Student: The target is the D-alanyl carrier protein from Bacillaceae, and the binder is a nanobody, numbered sequentially along its chain.

Target: MEKQDIINLLAEICQDDVVKEDPNIDLFETGLLDSFGTINFLVEVDERFGINIPITEFNREEWNTPNNIAEKLAEHQ

Starting design: QVQLQESGGGLVQPGGSLRLSCAASGRIPSNRYMSWFRQAPGKEREFVAVAIRIFGIRFYADSVQGRFTVSRDDAKNTVYLQMNSLKPEDTAVYYCAINWYAGRASSAEYWGQGTQVTVSA

A model of the two together, with the target as the first chain:
Amino acid sequence: MEKQDIINLLAEICQDDVVKEDPNIDLFETGLLDSFGTINFLVEVDERFGINIPITEFNREEWNTPNNIAEKLAEHQ
Amino acid sequence: QVQLQESGGGLVQPGGSLRLSCAASGRIPSNRYMSWFRQAPGKEREFVAVAIRIFGIRFYADSVQGRFTVSRDDAKNTVYLQMNSLKPEDTAVYYCAINWYAGRASSAEYWGQGTQVTVSA
């Protein structure tokens, strides 16, 4: 699982390529990601990469940008 | 191909209860959802509820939170919607869908025929 794979998936979930252009954009403050988007993202991460993140571990303060999300997922490899 | 069949709709007084069922033919992948949507006259279909199998959690639209309960029976490939404390504003055709993005009607790959729920004095 590469960082770019995570960014590409986030762009799919958010339906906006700005996620690829600015991987430090705050996904929640901008409204690009919400509770449903988060659930759908974690489901796809498990399906595509085999990484299971408990929903209780995910939080908007730490998992707020594409770069931060990719770093958090790398810690679970 | 998946087919969906809703049942359990009807006419009920305000404050009443109904239980909807949706049976699916065929297997549903882990990254697909069986979700409930509804469409009131003159409005677009809106999300109602989903039970997410992988996490064992349930999501509800704000308008039904605390009144509706979604559940699933994986052995029967069936999802249920228990609707309590029904209000006239809950009047709609209720649809079961298989969708790839939980909470998004535009992601629905399959729709049932719908079941009418009418809440009237």

How does this design sit?

Tutor: Every structure and binding effect here is a computed estimate, presumably reasonable but not measured. The nanobody lies against a helical stretch of the target. Its CDR2 residues Ile52, Phe55 and Phe59, with framework Phe47, cover the target's Phe36, Ile39, Leu42 and Val43. In CDR1, Ser30, Asn31 and Tyr33 hydrogen-bond to the target's Glu47, Glu44 and Asn40, respectively. CDR3 reaches the target's Ile13, Gln15, Phe36, Gly37 and Asn40.

Student: With that as the baseline, what does I54L do? Ile54 in CDR2 only grazes the target's Val43 and Asp46.

Tutor: Predicted binding is stronger, and this mutant becomes the baseline. Leu54 settles against both residues, although binder Phe55 loses touch with Val43. Leucine branches farther from the backbone, which probably suits this surface.

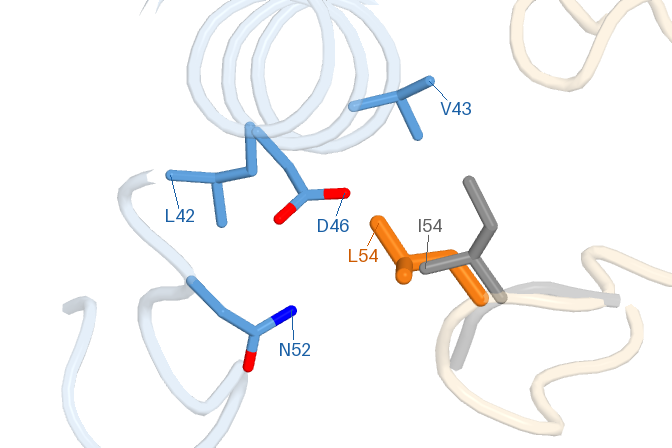
I54L near target Leu42, Val43, Asp46 and Asn52, with the old side chain gray, the new one orange and target residues blue. Each close-up shows one of several predicted models, with close polar atoms joined by dashes; the description keeps to bonds found in a majority of the models.

Student: What about Y33F in CDR1? Tyr33 lies against the target's Asn40 and hydrogen-bonds to it.

Tutor: That is predicted to weaken binding, so Tyr33 stays. The mutant has no reliable modelled placement. Phenylalanine lacks the hydroxyl, so that bond may matter in this baseline.

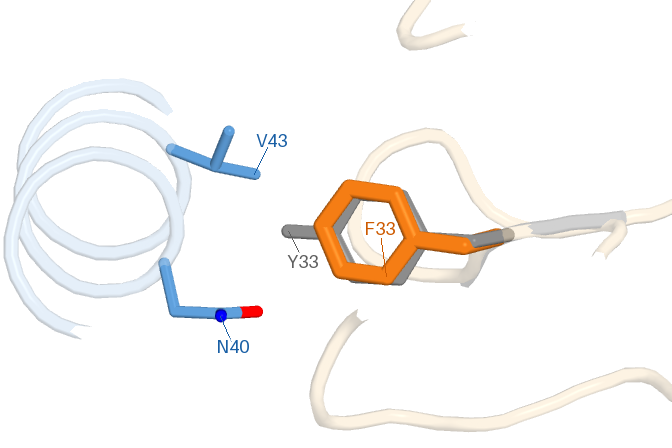
Y33F beside target Asn40 and Val43.

Student: Arg104 in CDR3 touches and hydrogen-bonds to Gln15, in a target loop. What happens with R104G?

Tutor: Predicted binding is much weaker, and Arg104 is retained. How the mutant docks is uncertain. Glycine gives up the side chain reaching Gln15 and may also loosen CDR3.

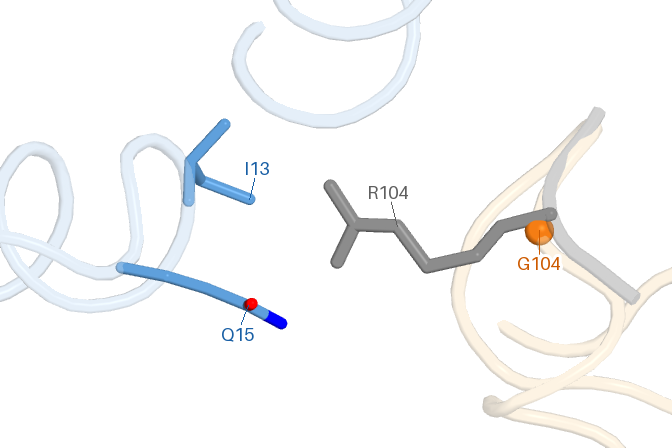
R104G with target Ile13 and Gln15.

Student: And F55Y+A102I? Phe55 in CDR2 meets the target's Ile39 and Leu42, while Ala102 in CDR3 touches Phe36 and bonds to Asn40 through its backbone.

Tutor: The pair is predicted to strengthen binding, and both enter the baseline. Tyr55 contacts the target's Leu42, Ile53 and Ile55 and hydrogen-bonds to the Ile53 backbone. Ile102 keeps the backbone bond and covers Phe36, Ile39 and Asn40. Binder Asn31 draws closer to Glu44, while binder Phe47, Ile52 and Ile57 lose contacts. The added bond and fuller hydrophobic coverage could both help, but their shares cannot be separated.

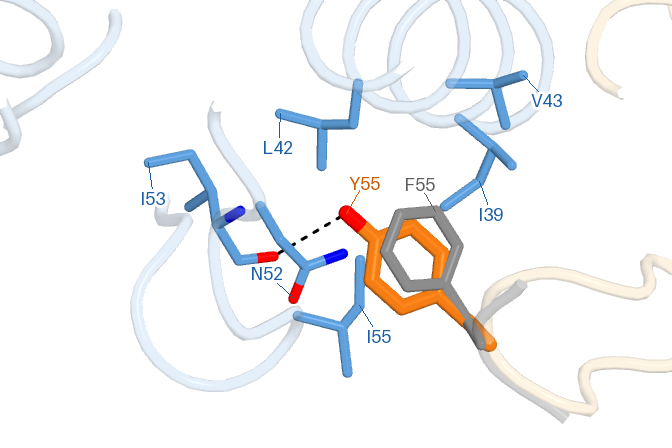
F55Y among target Ile39, Leu42, Val43, Asn52, Ile53 and Ile55.

Student: How does N31Y fare? Asn31 in CDR1 hydrogen-bonds to the target's Glu44 and rests against both Glu44 and Glu47.

Tutor: It weakens predicted binding sharply, so Asn31 remains. Tyr31 touches only Glu47. Binder Phe47 regains the target's Phe36 and Tyr101 bonds to the target's Ile13 backbone, but these apparently cannot replace a compact amide paired with Glu44.

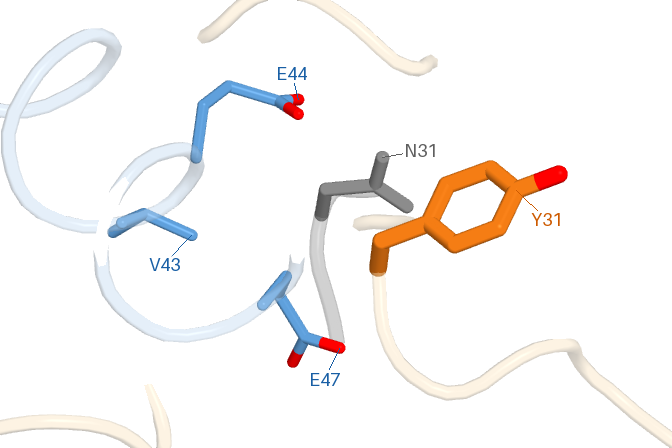
N31Y near target Val43, Glu44 and Glu47.

Student: What of Y33L, given that Tyr33 hydrogen-bonds to the target's Asn40?

Tutor: Predicted binding is far weaker, and the baseline stands. Leu33 just brushes Asn40, probably because it offers neither the ring's reach nor a polar tip.

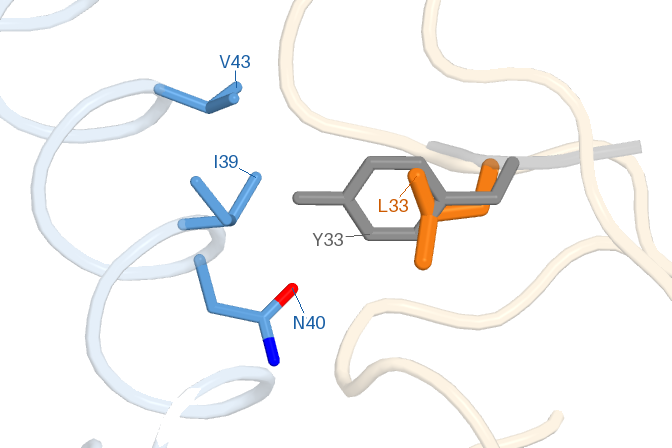
Y33L facing target Ile39, Asn40 and Val43.

Student: Trp100 in CDR3 makes only light contact with the target's Gln15 and Asn40. What does W100D do?

Tutor: The replacement is predicted to weaken binding and is dropped. Asp100 finds no lasting partner. A short, negative side chain is probably a poor match for this acidic target.

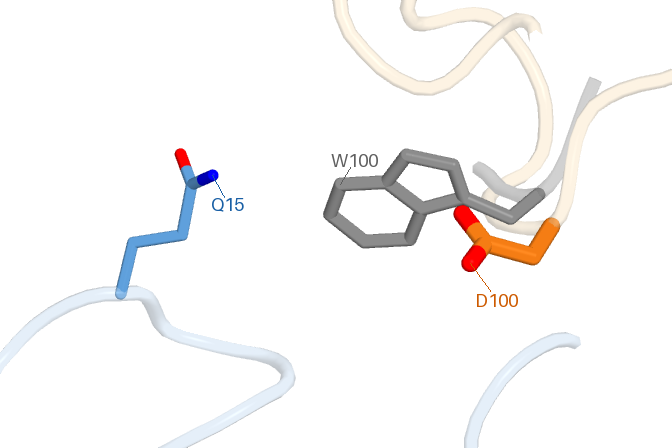
W100D beside target Gln15.

Student: And I52F? Ile52 in CDR2 now only skims the target's Ile39 and Val43.

Tutor: Binding is predicted to be much weaker, leaving the baseline as it is. No dependable docking arrangement emerges. The ring may be too bulky here, since light contact need not mean spare room.

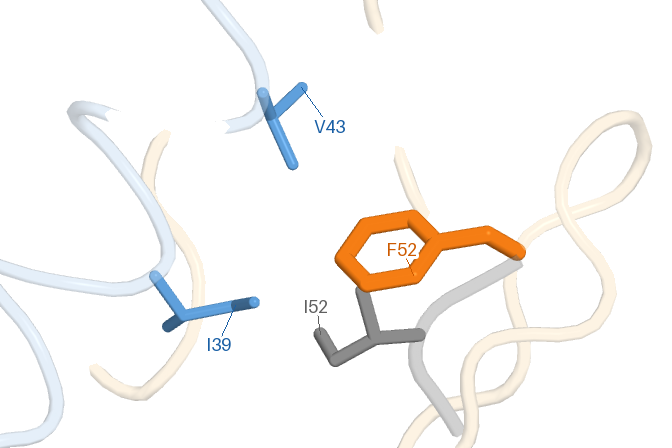
I52F near target Ile39 and Val43.

Student: What happens with Y33T, where Tyr33 still has its hydrogen bond to the target's Asn40?

Tutor: Predicted binding is much weaker, so tyrosine stays. Thr33 makes no consistent target contact, though binder Phe47 picks up the target's Phe36. Threonine has a hydroxyl, but presumably holds it too close to the backbone to reach Asn40.

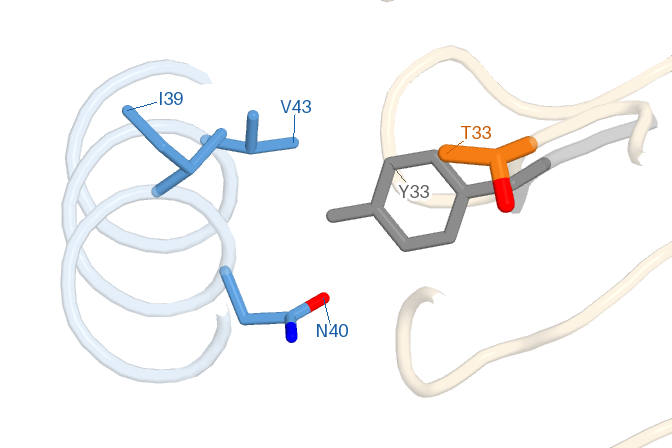
Y33T with target Ile39, Asn40 and Val43.

Student: How about W100R? Trp100 is still only glancing off the target's Gln15 and Asn40.

Tutor: This is predicted to strengthen binding and gives the new baseline. Arg100 forms salt bridges with the target's Glu12 and Glu44, despite the like charge of target Arg48 nearby. Binder Phe47, Ile52 and Phe59 gain contact with Phe36, Ile39 and Ser35, respectively, while Tyr101 slips off Asn40. A long, positive side chain likely suits these glutamates, which also fits aspartate's result.

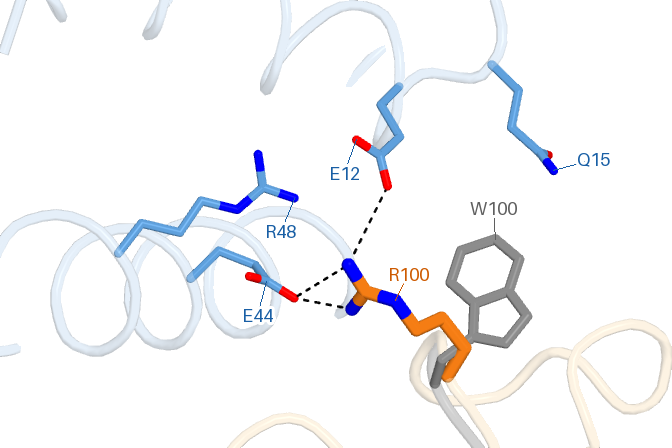
W100R among target Glu12, Gln15, Glu44 and Arg48.

Student: What does I52T+S106E do? Ile52 now rests on the target's Ile39, and Ser106 in CDR3 has no regular target contact.

Tutor: Predicted binding is stronger, and both replacements are carried forward. Thr52 only brushes Ile39, Glu106 stays clear of the target, and binder Tyr101 returns to Asn40. These contacts do not really explain the gain, and neither replacement can be credited alone.

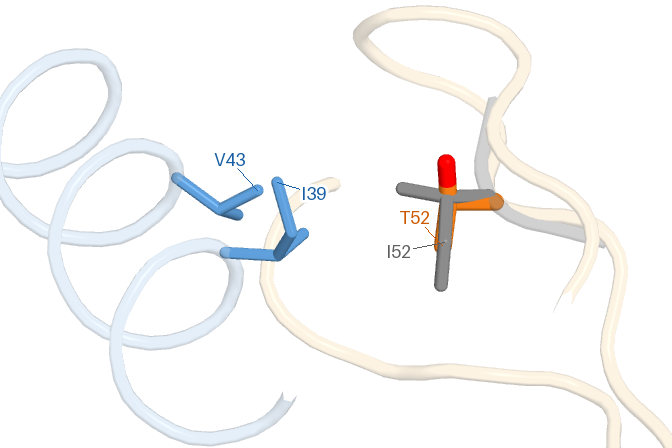
I52T beside target Ile39 and Val43.

Student: And R100K+Y101R? Arg100 bridges the target's Glu12 and Glu44, while Tyr101 hydrogen-bonds to Glu12 and touches both it and Asn40.

Tutor: Together they are predicted to weaken binding greatly, and neither is kept. The complex cannot be modelled with confidence. Positive charge alone seems insufficient: lysine may miss arginine's bridging geometry, or Arg101 may fit poorly, or both.

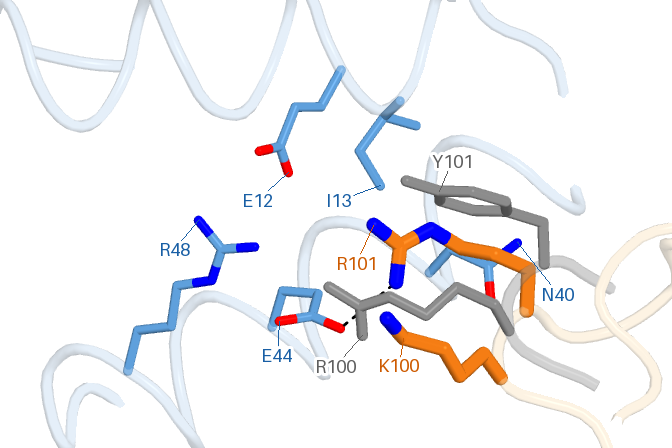
R100K and Y101R near target Glu12, Ile13, Asn40, Glu44 and Arg48.

Student: What about I57V+E106G? Ile57 in CDR2 touches the target's Ile39, and Glu106 has no stable partner on the target.

Tutor: Predicted binding is about the same, so the baseline holds. Val57 still meets Ile39, Gly106 makes no lasting contact, and binder Tyr55 gains contact with the target's Ile53. Both positions seem tolerant, unless opposing effects cancel.

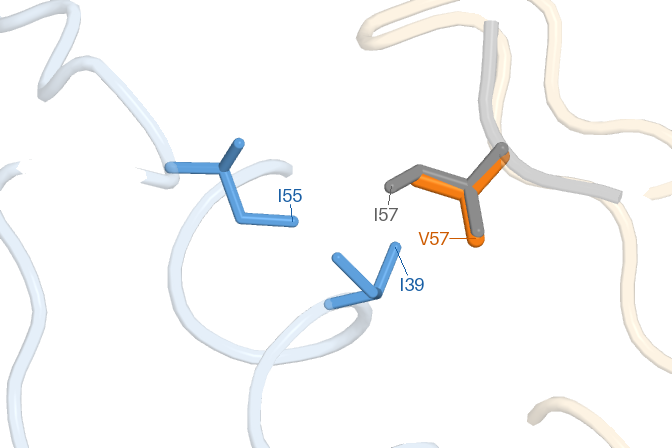
I57V with target Ile39 and Ile55.

Student: How does Y55G+I102L fare? Tyr55 lies against the target's Leu42, Val43 and Ile55 and bonds to the Ile53 backbone. Ile102 covers Phe36, Ile39 and Asn40, with a backbone bond to Asn40.

Tutor: Predicted binding is far weaker, and both are discarded. Gly55 loses all those contacts, and binder Leu54 lets go of Asp46. Leu102 keeps Phe36, Ile39 and the backbone bond but no longer nestles against Asn40. Removing the ring is a plausible cause, though leucine may contribute.

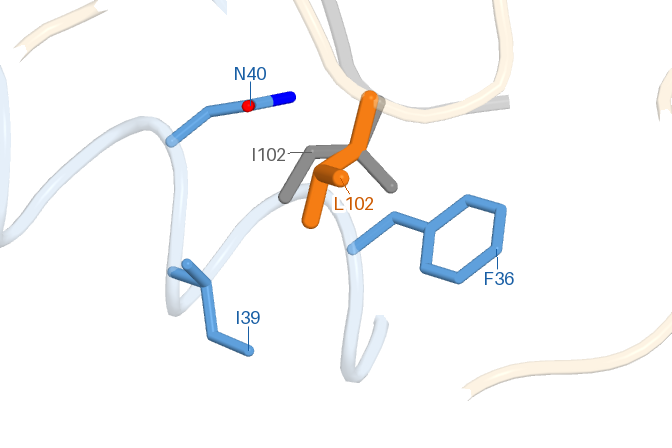
I102L against target Phe36, Ile39 and Asn40.

Student: What happens with Y33V+G103R? Tyr33 now only grazes the target's Ile39, Asn40 and Val43, and Gly103 in CDR3 skims Phe36.

Tutor: The pair is predicted to weaken binding considerably, so the baseline is unchanged. Val33 has no persistent contact. Arg103 touches Phe36 and forms a salt bridge with the target's Asp34, while binder Tyr101 gains Glu44 and binder Phe47 loses Phe36. The result fits the other non-aromatic replacements at 33, but losing glycine could also strain CDR3.

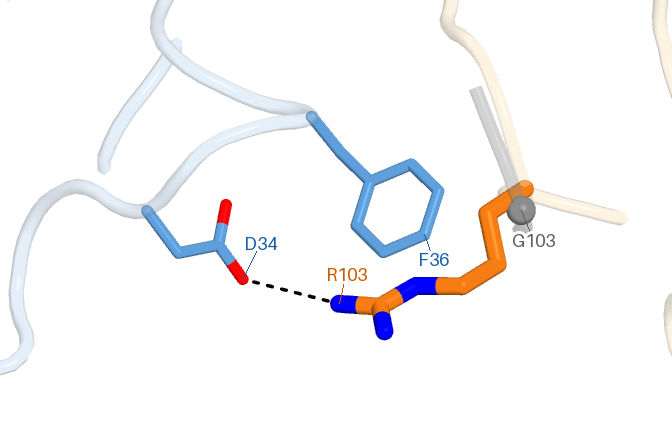
G103R beside target Asp34 and Phe36.

Student: And F59W+I102L? Phe59 in CDR2 covers the target's Ser35, Phe36 and Ile39. Ile102 meets Phe36, Ile39 and Asn40 and has its backbone bond to Asn40.

Tutor: Predicted binding is much weaker, and neither is adopted. Both new residues keep the same partners, so the contacts do not explain it. Leu102 appears in both this mutant and Y55G+I102L, which casts suspicion on it, but tryptophan's bulk could also be responsible.

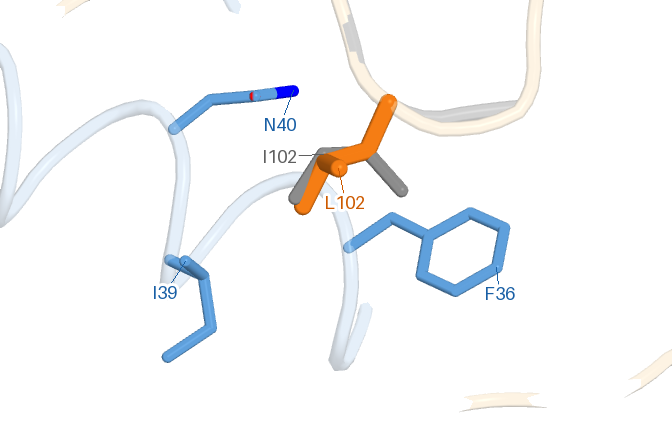
I102L with target Phe36, Ile39 and Asn40.

Student: What does Y33F+Y101T do? Tyr33 lightly touches the target's Ile39, Asn40 and Val43, while Tyr101 bonds to Glu12 and rests against Glu12 and Asn40.

Tutor: Predicted binding is essentially unchanged, and the baseline stays. Phe33 sits against Asn40 and Val43, while Thr101 only brushes Asn40. Binder Arg100 gains a backbone bond to Asn40 but loses its Glu44 bridge. Binder Tyr55 loses the target's Ile55, and Arg104 loses a bond to the target's Ile13 backbone. Gains and losses may balance. Tyr33 has no Asn40 bond to lose in this baseline, which may be why phenylalanine is tolerated here.

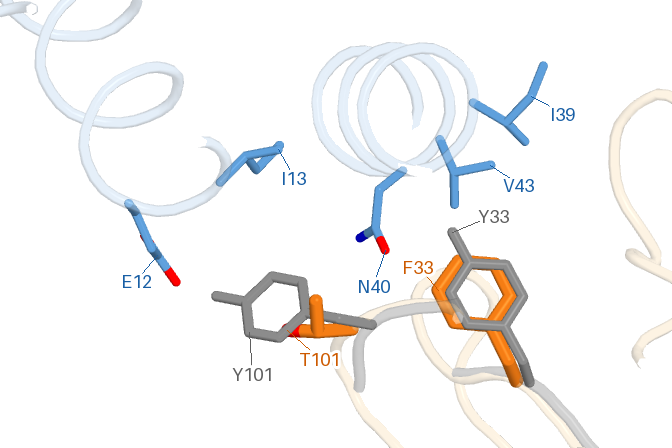
Y33F and Y101T among target Glu12, Ile13, Ile39, Asn40 and Val43.

Student: Which design is best overall?

Tutor: The one carrying I52T+I54L+F55Y+W100R+A102I+S106E. Its predicted binding is far stronger than the starting design's, and its interface is modelled with confidence.

Final design: QVQLQESGGGLVQPGGSLRLSCAASGRIPSNRYMSWFRQAPGKEREFVAVATRLYGIRFYADSVQGRFTVSRDDAKNTVYLQMNSLKPEDTAVYYCAINRYIGRAESAEYWGQGTQVTVSA

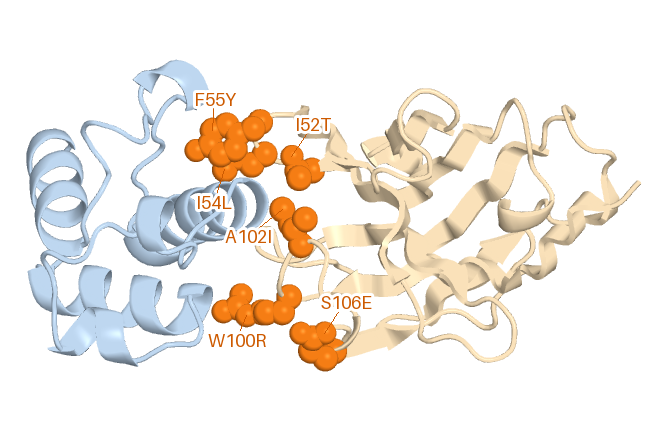
The whole final complex, with the target pale blue, the binder pale orange and side chains that differ from the start as orange spheres.

Student: So what does this target want from a binder?

Tutor: The predictions favor hydrophobic coverage of the target's Phe36, Ile39, Leu42 and Val43, supplied by binder Phe47, Leu54, Tyr55, Ile57, Phe59 and Ile102. Tyr55 also bonds to the target's Ile53 backbone. Around that patch they favor well-placed polar side chains: binder Ser30 and Asn31 for the target's Glu47 and Glu44, Arg100 for Glu12 and Glu44, and Arg104 for Gln15. Binder Tyr101 bonds to Glu12 but seems replaceable in some settings. Position 33 appears to need an aromatic ring, with tyrosine the safer choice.

They disfavor non-aromatic residues at binder position 33, bulky rings at 31 or 52, aspartate at 100 and glycine at 104. Gly55, Trp59, Lys100, Arg101, Leu102 and Arg103 in the binder deserve caution, though each appears only alongside another replacement.